Antibody Fv design against a helix-turn-helix protein from Cohaesibacter

Target (residues written without a prefix): MCDSGHPLQVFMDLKKWKQIEAADALGCAASTISRILKDDRWPPAEMINAVEHLSCGAITFQSFQAYFRNQEAGDAA

Starting Fv (H: heavy, L: light, each numbered sequentially): VH: EVQLVESGGGLVQPGGSLRLSCAASGFTFSKYWMSWVRQAPGKGPEWVANINDDDGDTHYVDSVKGRFTISRDNAKNSLYLQMNSLRAEDTAVYYCAREGKHTYHFAYWGQGTLVTVSS VL: DIQMTQSPSSLSASVGDRVTVTCRASEFTMSAVNWYQQKPGKAPKVLIYALTLLESGVPSRFSGSGSGTDFTLTISSLQPEDFATYYCQQVYDDIYTFGQGTKLEIK

Predicted complex (target, then binder):
């Protein structure tokens, strides 16, 4: 299976969490997760750290780099 | 190509006002967060304010809150900075910059407009 | 607010040298750091984004690294056109912060 989505969404799918459950686990509002995903944006550093920890290294800082390198290339002009 | 052109800078006395404009072209302006970044002579850049693409949410560096207002007109592909109650420490070149859509870096900058605040 | 402190403030080096510029954040953020080059009379130009990713069109002699509070920009083989001032930058809690700069002079 190809993991081509936002790494925060991939994390939630791995955990089988909805946005409300992920927000609780990450210590933020569900609207924060919704905005990051809707806007396809780099998350706060503390959220990336928590995702890496809670996924036991399945999703890492480098996962976010790889995804966003592709998104930035697709947005050129 | 992406282009950002600032205008409206000039000499103004302390307590005065100026309105800066930035004309954007070469991209879908309404889909990007936009920033003003300033640079005082001999100093590094200082981010001033930004405005997002959907709700028009704005953020400001503390030193300009209550004095500066960022706005945009998507129909005119234009970004604005209304600067009131200007102080000598606001003297700088003011750049219009397009934020990276995803990663918060500034890939595109204008050439800047100089604001000088002096008696 | 996070403060970004660069060192050295300036340095001189010869063409072909390996040059390292450092940037320290005032607290641990794990935030991705961006690097810019600025030449006199011009706007800054992004070189590196998201800590290590090279902006399109930037020569591969530029690289970024770091973790915690310490970040570096490295130029592996200095070229005459690399004379400039270099800035680090990050975002935390919706606030953007730049370092004060490192001026690179070529002997």
């Amino acid at each position: 299976m190809c993991d081509s989505g936002h790494p925060l969404q991939v994390f939630m799918d791995l955990k089988k969490w909805k946005q409300i459950e992920a927000a609780d686990a990450l210590g933020c509002a569900a609207s924060t997760i919704s905005r990051i995903l809707k806007d396809d944006r780099w998350p706060p550093a503390e959220m990336i750290n928590a995702v890496e920890h809670l996924s036991c290294g399945a999703i890492t800082f480098q996962s976010f780099q790889a995804y966003f390198r592709n998104q930035e290339a697709g947005d050129a002009a | 190509e992406v282009q950002l052109v600032e205008s409206g800078g000039g000499l103004v006395q302390p307590g005065g006002s100026l309105r800066l404009s930035c004309a954007a072209s070469g991209f879908t302006f309404s889909k990007y967060w936009m920033s003003w970044v300033r640079q005082a002579p001999g100093k590094g850049p200082e981010w001033v304010a930004n405005i997002n693409d959907d709700d028009g949410d704005t953020h400001y560096v503390d030193s300009v809150k209550g004095r500066f207002t960022i706005s945009r007109d998507n129909a005119k592909n234009s970004l604005y900075l209304q600067m009131n109650s200007l102080r000598a420490e606001d003297t700088a070149v003011y750049y219009c910059a397009r934020e990276g859509k995803h990663t918060y870096h500034f890939a595109y900058w204008g050439q800047g407009t100089l604001v000088t605040v002096s008696s | 607010d996070i403060q970004m402190t660069q060192s050295p403030s300036s340095l001189s080096a010869s063409v072909g040298d390996r040059v390292t510029v450092t940037c320290r954040a005032s607290e641990f953020t794990m935030s991705a750091v961006n690097w810019y080059q600025q030449k006199p009379g011009k706007a800054p130009k992004v070189l590196i984004y998201a800590l290590t990713l090279l902006e399109s069109g930037v020569p591969s002699r530029f690289s970024g690294s770091g973790s915690g509070t310490d970040f570096t920009l490295t130029i592996s083989s200095l070229q005459p056109e690399d004379f400039a001032t270099y800035y680090c930058q990050q975002v935390y809690d919706d606030i953007y912060t730049f370092g004060q700069g490192t001026k690179l002079e070529i002997k």

All structures and binding outcomes here are computed predictions, and none comes from an assay.

1. Under H:T103I+L:L53D+L:Y92K, the interface is predicted to weaken. L:D53 and L:K92 form salt bridges with R69 and E46, but L:53 leaves Q65, and H:I103 in CDR-H3 gives up threonine's hydrogen bonds to E72. The new charge pairs apparently do not repay the losses. The starting design remains the parent.

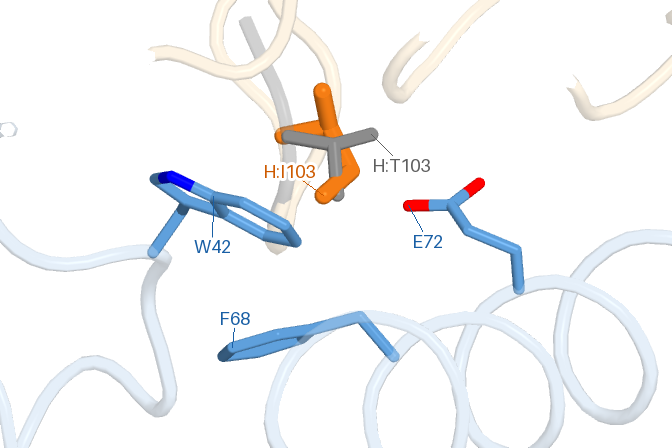
H:T103I beside W42, F68 and E72, with the old side chain gray, the new one orange and target residues blue. Throughout, dashed lines are the polar contacts of just the one model drawn; the description keeps to bonds found in a majority of the models.

2. For this binder, H:K101F+H:H102L+L:F28W+L:Y49I is expected to hinder binding severely. The candidate cannot be placed reliably and is dropped. In the parent, H:H102 hydrogen-bonds to D40 and D75 and lies against F68, Q71 and E72. Leucine has no polar side-chain atoms to offer here, though the other mutations may share the blame.

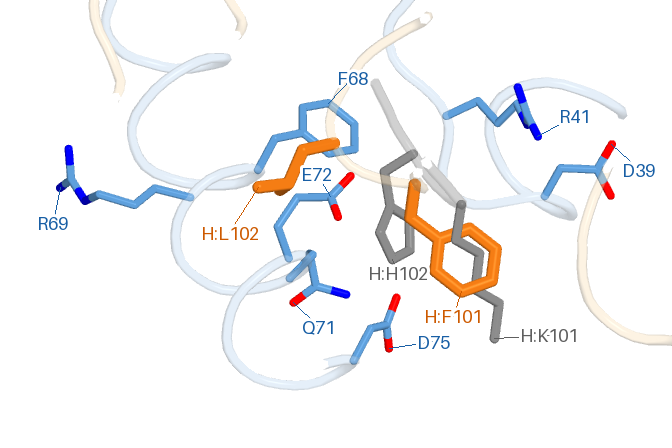
H:H102L and H:K101F laid onto the parent's pose, near R41, F68, E72 and D75.

3. Binding-wise, the H:K101R+H:H105Y+L:T52S variant is predicted to be improved. H:R101 keeps the backbone hydrogen bond to R41, H:Y105 only grazes E72 as histidine did, and L:S52 in CDR-L2 still hydrogen-bonds to Q65. These contacts do not explain the gain. This candidate becomes the parent.

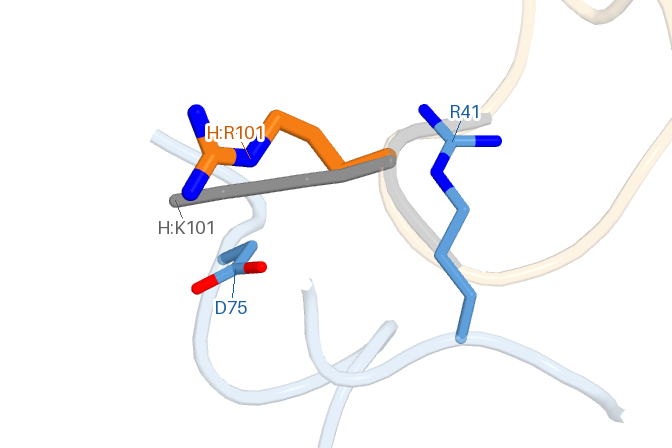
H:K101R with R41 and D75.

4. Per the model, L:A32K+L:S52A+L:Y92Q probably impairs recognition of the target badly. Hydrogen bonds from L:52 to Q65 and from L:92 to E46 disappear, while L:K32 brings a charge up to the ring of W42. Any of these could be costly, and none is kept.

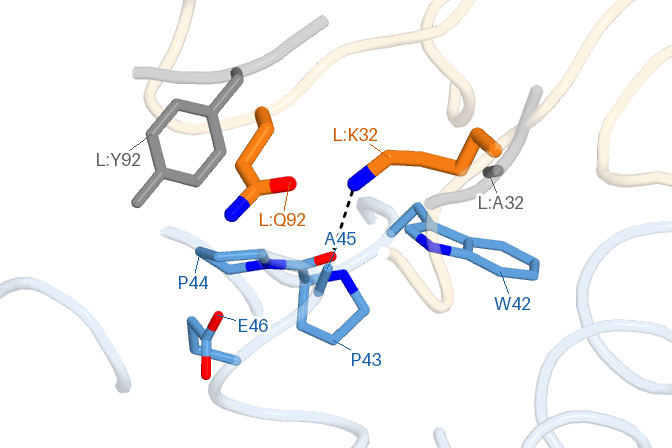
L:A32K and L:Y92Q near W42, A45 and E46.

5. Under L:A32L, the modelled interface becomes neither stronger nor weaker. Leucine in CDR-L1 rests against W42 as alanine does, so there seems to be room for a larger nonpolar group, without a clear reward. The parent stays.

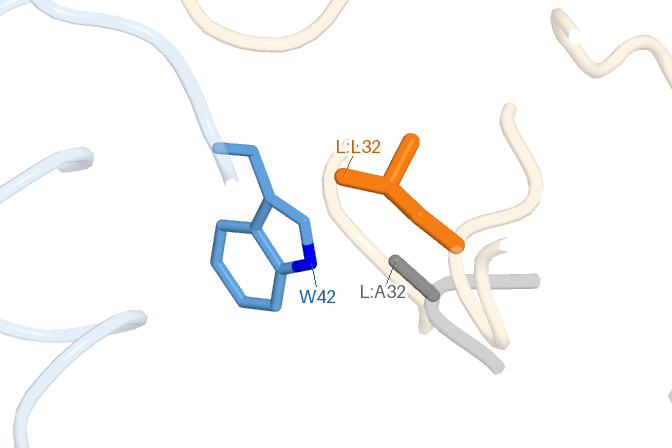
L:A32L beside W42.

6. For this binder, H:G100I+H:R101S+L:S31I is predicted to hinder binding. Both H:100 and H:101 lose their backbone hydrogen bonds to R41, and H:H102 loosens its hold on D40 and E72. L:31 stays peripheral. A branched residue replacing glycine may distort CDR-H3, but that change is not isolated. The candidate is discarded.

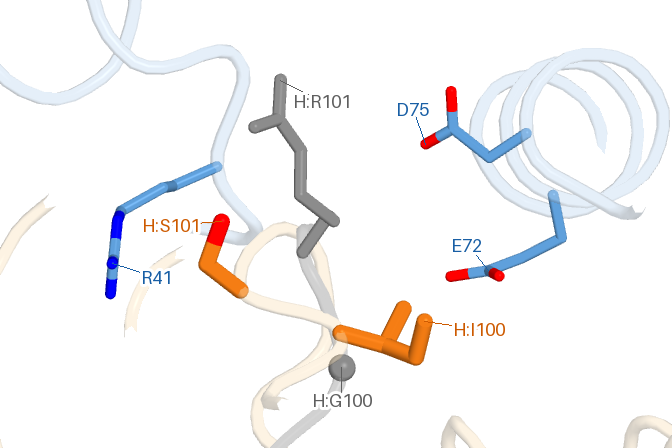
H:R101S and H:G100I near R41, E72 and D75.

7. Binding-wise, the L:L53W variant is computed to be greatly impaired. Leucine lies against Q65 and R69, and tryptophan reaches on to F68 and E72. Meanwhile H:H102 loses contact with E72 and a hydrogen bond to D40, and H:T103 leaves F68. The large ring seems to crowd CDR-H3 off its surface, outweighing a gained H:E99 salt bridge to R41. Leucine stays.

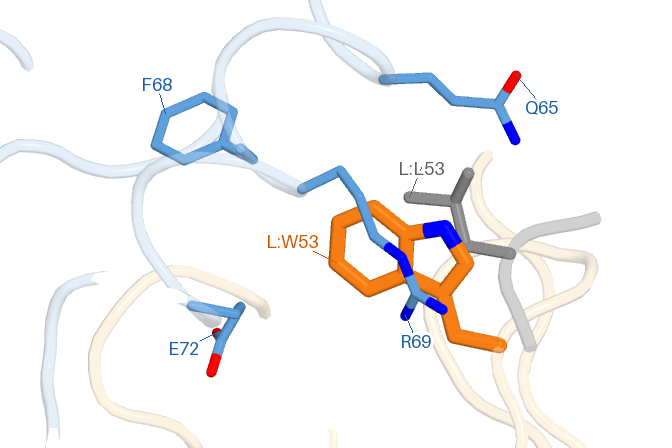
L:L53W with Q65, F68, R69 and E72.

8. Per the model, H:Y104N probably impairs recognition of the target. Tyrosine in CDR-H3 lies against both R41 and W42, whereas asparagine offers only hydrogen bonding to R41. In this parent, the broad ring surface appears to be worth more, and tyrosine is retained.

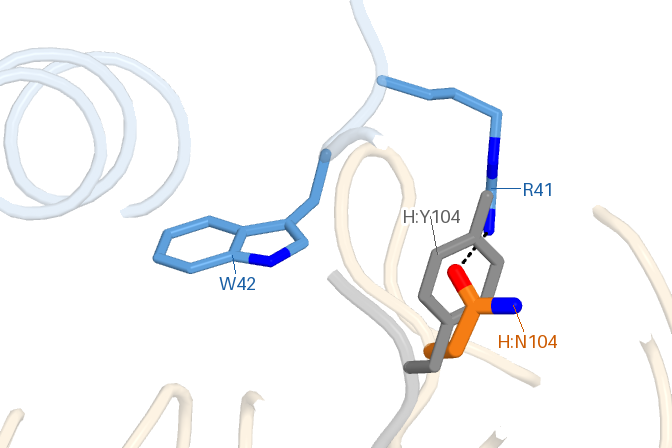
H:Y104N beside R41 and W42.

9. Under H:T103V, the interface is predicted to strengthen. Valine swaps threonine's hydroxyl for a methyl, giving up the side-chain hydrogen bond to E72 but keeping the backbone one, and nestles against F68 and E72. H:R101 and H:Y32 gain hydrogen bonds to E72 and D75, respectively. A nonpolar group of the same size seems to seat the loop better. This is the new parent.

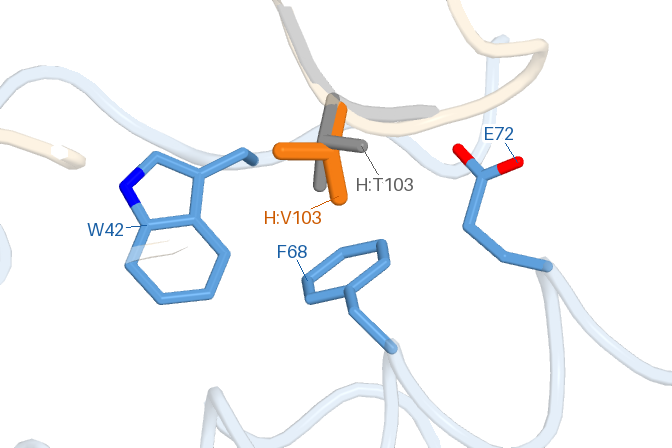
H:T103V with W42, F68 and E72.

10. For this binder, L:M30K is expected to be binding-neutral. Methionine in CDR-L1 touches N49, while lysine only brushes A45 and finds no acidic partner. The lost contact appears to matter little, and the parent is unchanged.

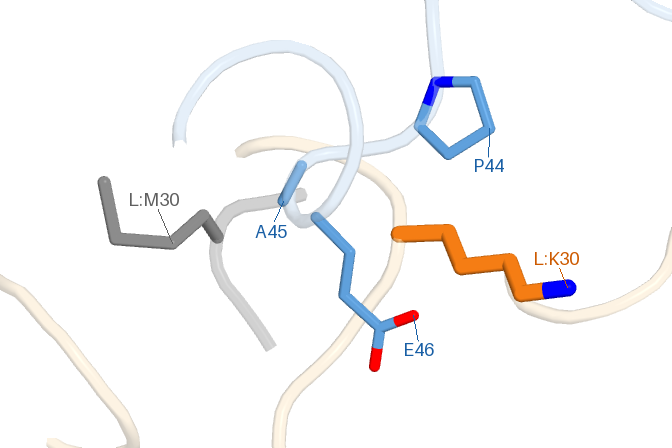
L:M30K near P44, A45 and E46, with the parent laid onto the new pose.

11. Binding-wise, the H:Y104W+L:S52G+L:L53W variant is predicted to be severely impaired. No dependable complex emerges, so new contacts cannot be read. The candidate removes the hydroxyl that bonds to Q65, enlarges the ring beside R41 and W42, and repeats L:L53W, which could account for much of the loss. It is dropped.

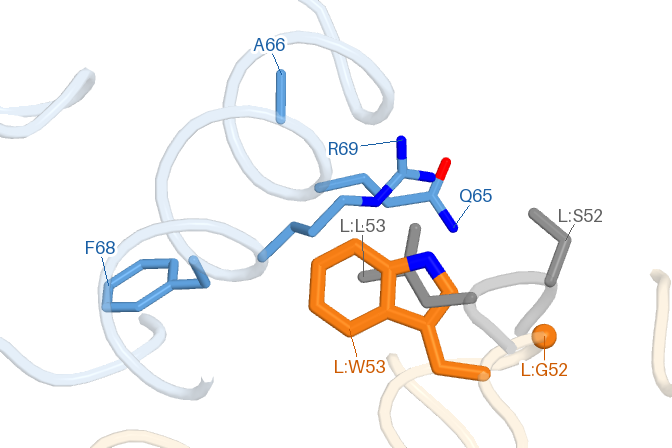
L:L53W and L:S52G near Q65, F68 and R69.

12. Per the model, H:G100L+H:Y105S+L:L53S probably impairs recognition of the target drastically. The binding mode is again uncertain. Serines replace the larger side chains that meet E72, Q65 and R69, and H:100 gains bulk, as in candidate 6. Lost surface and loop strain are both plausible causes. The parent stands.

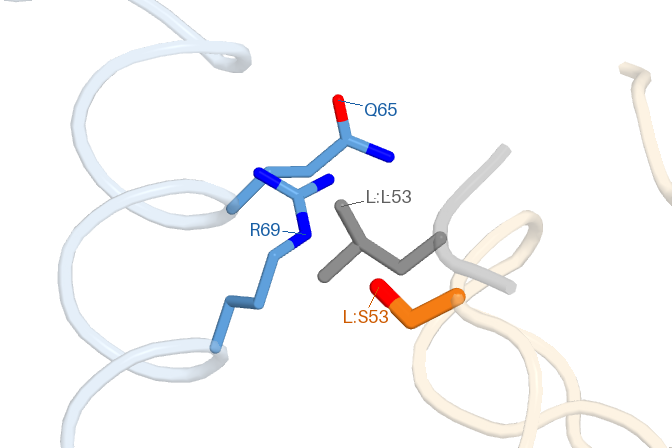
L:L53S with Q65 and R69.

13. Under H:W33Y+L:M30K+L:A32L+L:E55Q, the modelled interface becomes stronger. L:K30 now forms a salt bridge with E52 and touches N49 and F61. H:Y33 and L:L32 preserve contacts with R41 and W42, respectively, and L:Q55 has no lasting partner. Elsewhere, H:V103 reaches W42 and H:Y105 hydrogen-bonds to E72. L:M30K and L:A32L each looked neutral alone, so the gain may come from the other mutations or from the combination. All are carried forward.

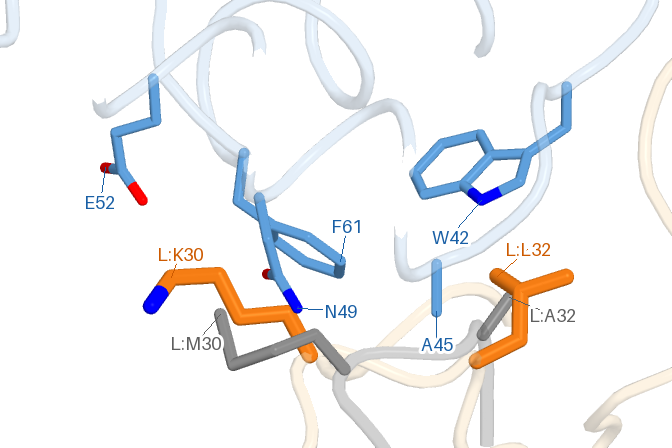
L:M30K and L:A32L with W42, N49, E52 and F61.

14. For this binder, H:H102Y+H:Y104R+L:L32P+L:A50L is predicted to be binding-neutral. H:Y102 and L:L50 preserve the backbone hydrogen bonds to W42, E72 and Q65. H:R104 trades ring contacts for a like charge near R41, and the L:K30 salt bridge goes, but L:P32 reaches F61 and H:Y32 bonds to D75. Gains and losses may cancel. The parent is kept.

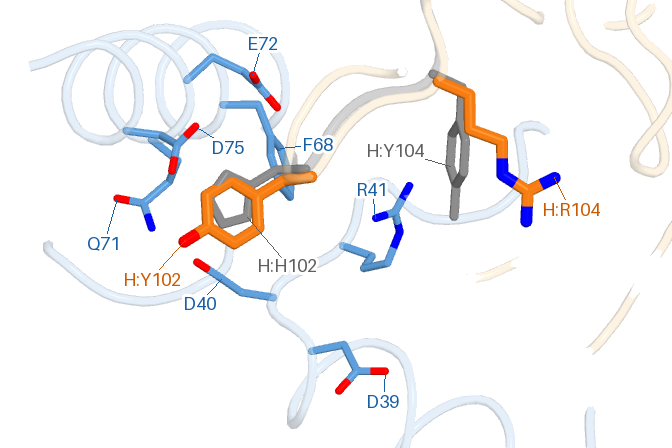
H:H102Y and H:Y104R near D40, R41, F68 and E72.

15. Binding-wise, the H:H102R variant is computed to be essentially unchanged. Arginine loses histidine's hydrogen bond to the D40 backbone but still lies along D40, F68 and Q71, with its own backbone bonded to W42 and E72. This suggests that main-chain pairing and side-chain bulk matter more here than the imidazole itself. Histidine stays.

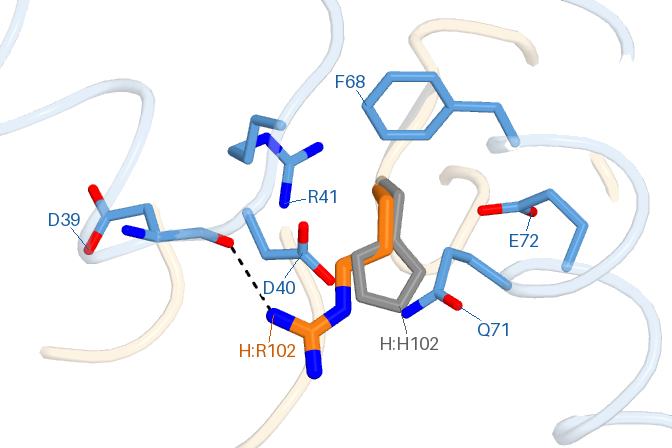
H:H102R with D40, F68, Q71 and E72.

16. Per the model, H:D54Q+H:D57K+L:Y49Q+L:L53T probably impairs recognition of the target sharply. In CDR-H2, H:Q54 gains a hydrogen bond to D39, while H:K57 makes no stable contact. Framework residue L:49 largely withdraws from E72, and L:T53 keeps R69 but loses Q65. Thinner coverage of this helix may be responsible. The candidate is set aside.

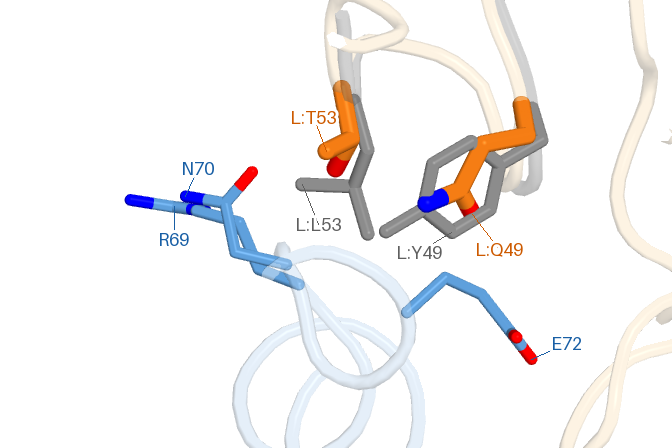
L:L53T and L:Y49Q near R69 and E72, with the parent laid onto the new pose.

17. Under H:H102Y+H:V103I+L:K30Y, the interface is predicted to become much weaker. H:Y102 and H:I103 keep most of the parent's contacts, apart from the hydrogen bond to D40. L:Y30 loses F61 and the E52 salt bridge, and H:Y105 and L:Y49 no longer rest against E72. Candidate 14 absorbs both H:H102Y and the loss of that bridge, so added bulk at H:103 or L:30 is a possible cause. The parent is retained.

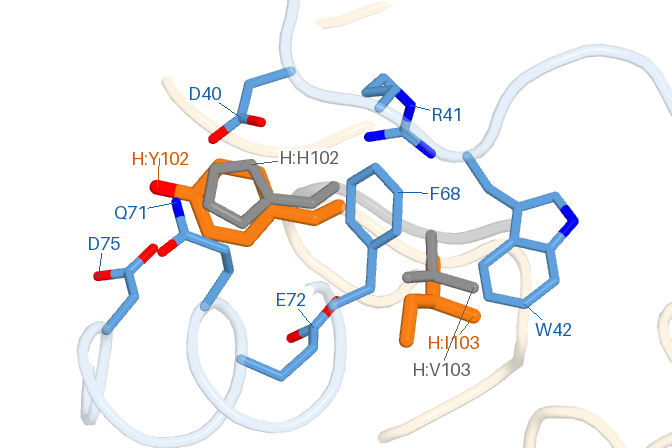
H:H102Y and H:V103I with D40, W42, F68 and E72.

The best design is candidate 13, predicted to bind far better than the start. It carries H:W33Y+H:K101R+H:T103V+H:H105Y+L:M30K+L:A32L+L:T52S+L:E55Q.

Final sequence: VH: EVQLVESGGGLVQPGGSLRLSCAASGFTFSKYYMSWVRQAPGKGPEWVANINDDDGDTHYVDSVKGRFTISRDNAKNSLYLQMNSLRAEDTAVYYCAREGRHVYYFAYWGQGTLVTVSS VL: DIQMTQSPSSLSASVGDRVTVTCRASEFTKSLVNWYQQKPGKAPKVLIYALSLLQSGVPSRFSGSGSGTDFTLTISSLQPEDFATYYCQQVYDDIYTFGQGTKLEIK

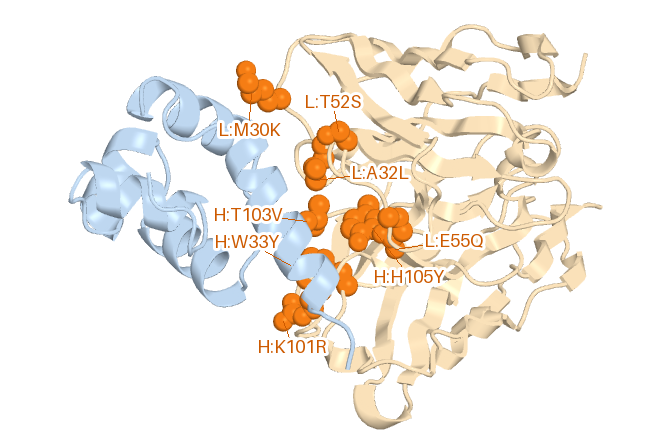
The final complex, with the target pale blue, the binder pale orange and side chains that differ from the start as orange spheres.

For this target, the predictions favor a CDR-H3 that spans the D40–W42 loop and the helix bearing F68 and E72, held by backbone hydrogen bonds from H:101 to H:103. H:102 accepts histidine or arginine, and tyrosine in one combination. H:103 does best with compact, nonpolar valine against F68, the only mutation predicted to help on its own. Tyrosine at H:104 covers R41 and W42 better than asparagine, although arginine is tolerated alongside other changes.

On the light chain, the favored arrangement has leucine at L:53 against Q65 and R69, a small hydroxyl at L:52 for Q65, a nonpolar residue at L:32 against W42, and tyrosines at L:49 and L:92 for E72 and E46. Lysine at L:30 can pair with E52, though it brings no predicted gain alone.

The clearest things to avoid are tryptophan at L:53 and asparagine at H:104. Bulk at H:100, isoleucine at H:103, small or charged residues at L:53, and replacing L:Y49 or L:Y92 are also disfavored, but only on evidence from combined mutations. Added contacts or salt bridges do not ensure better predicted binding, particularly when CDR-H3 loses part of its hold.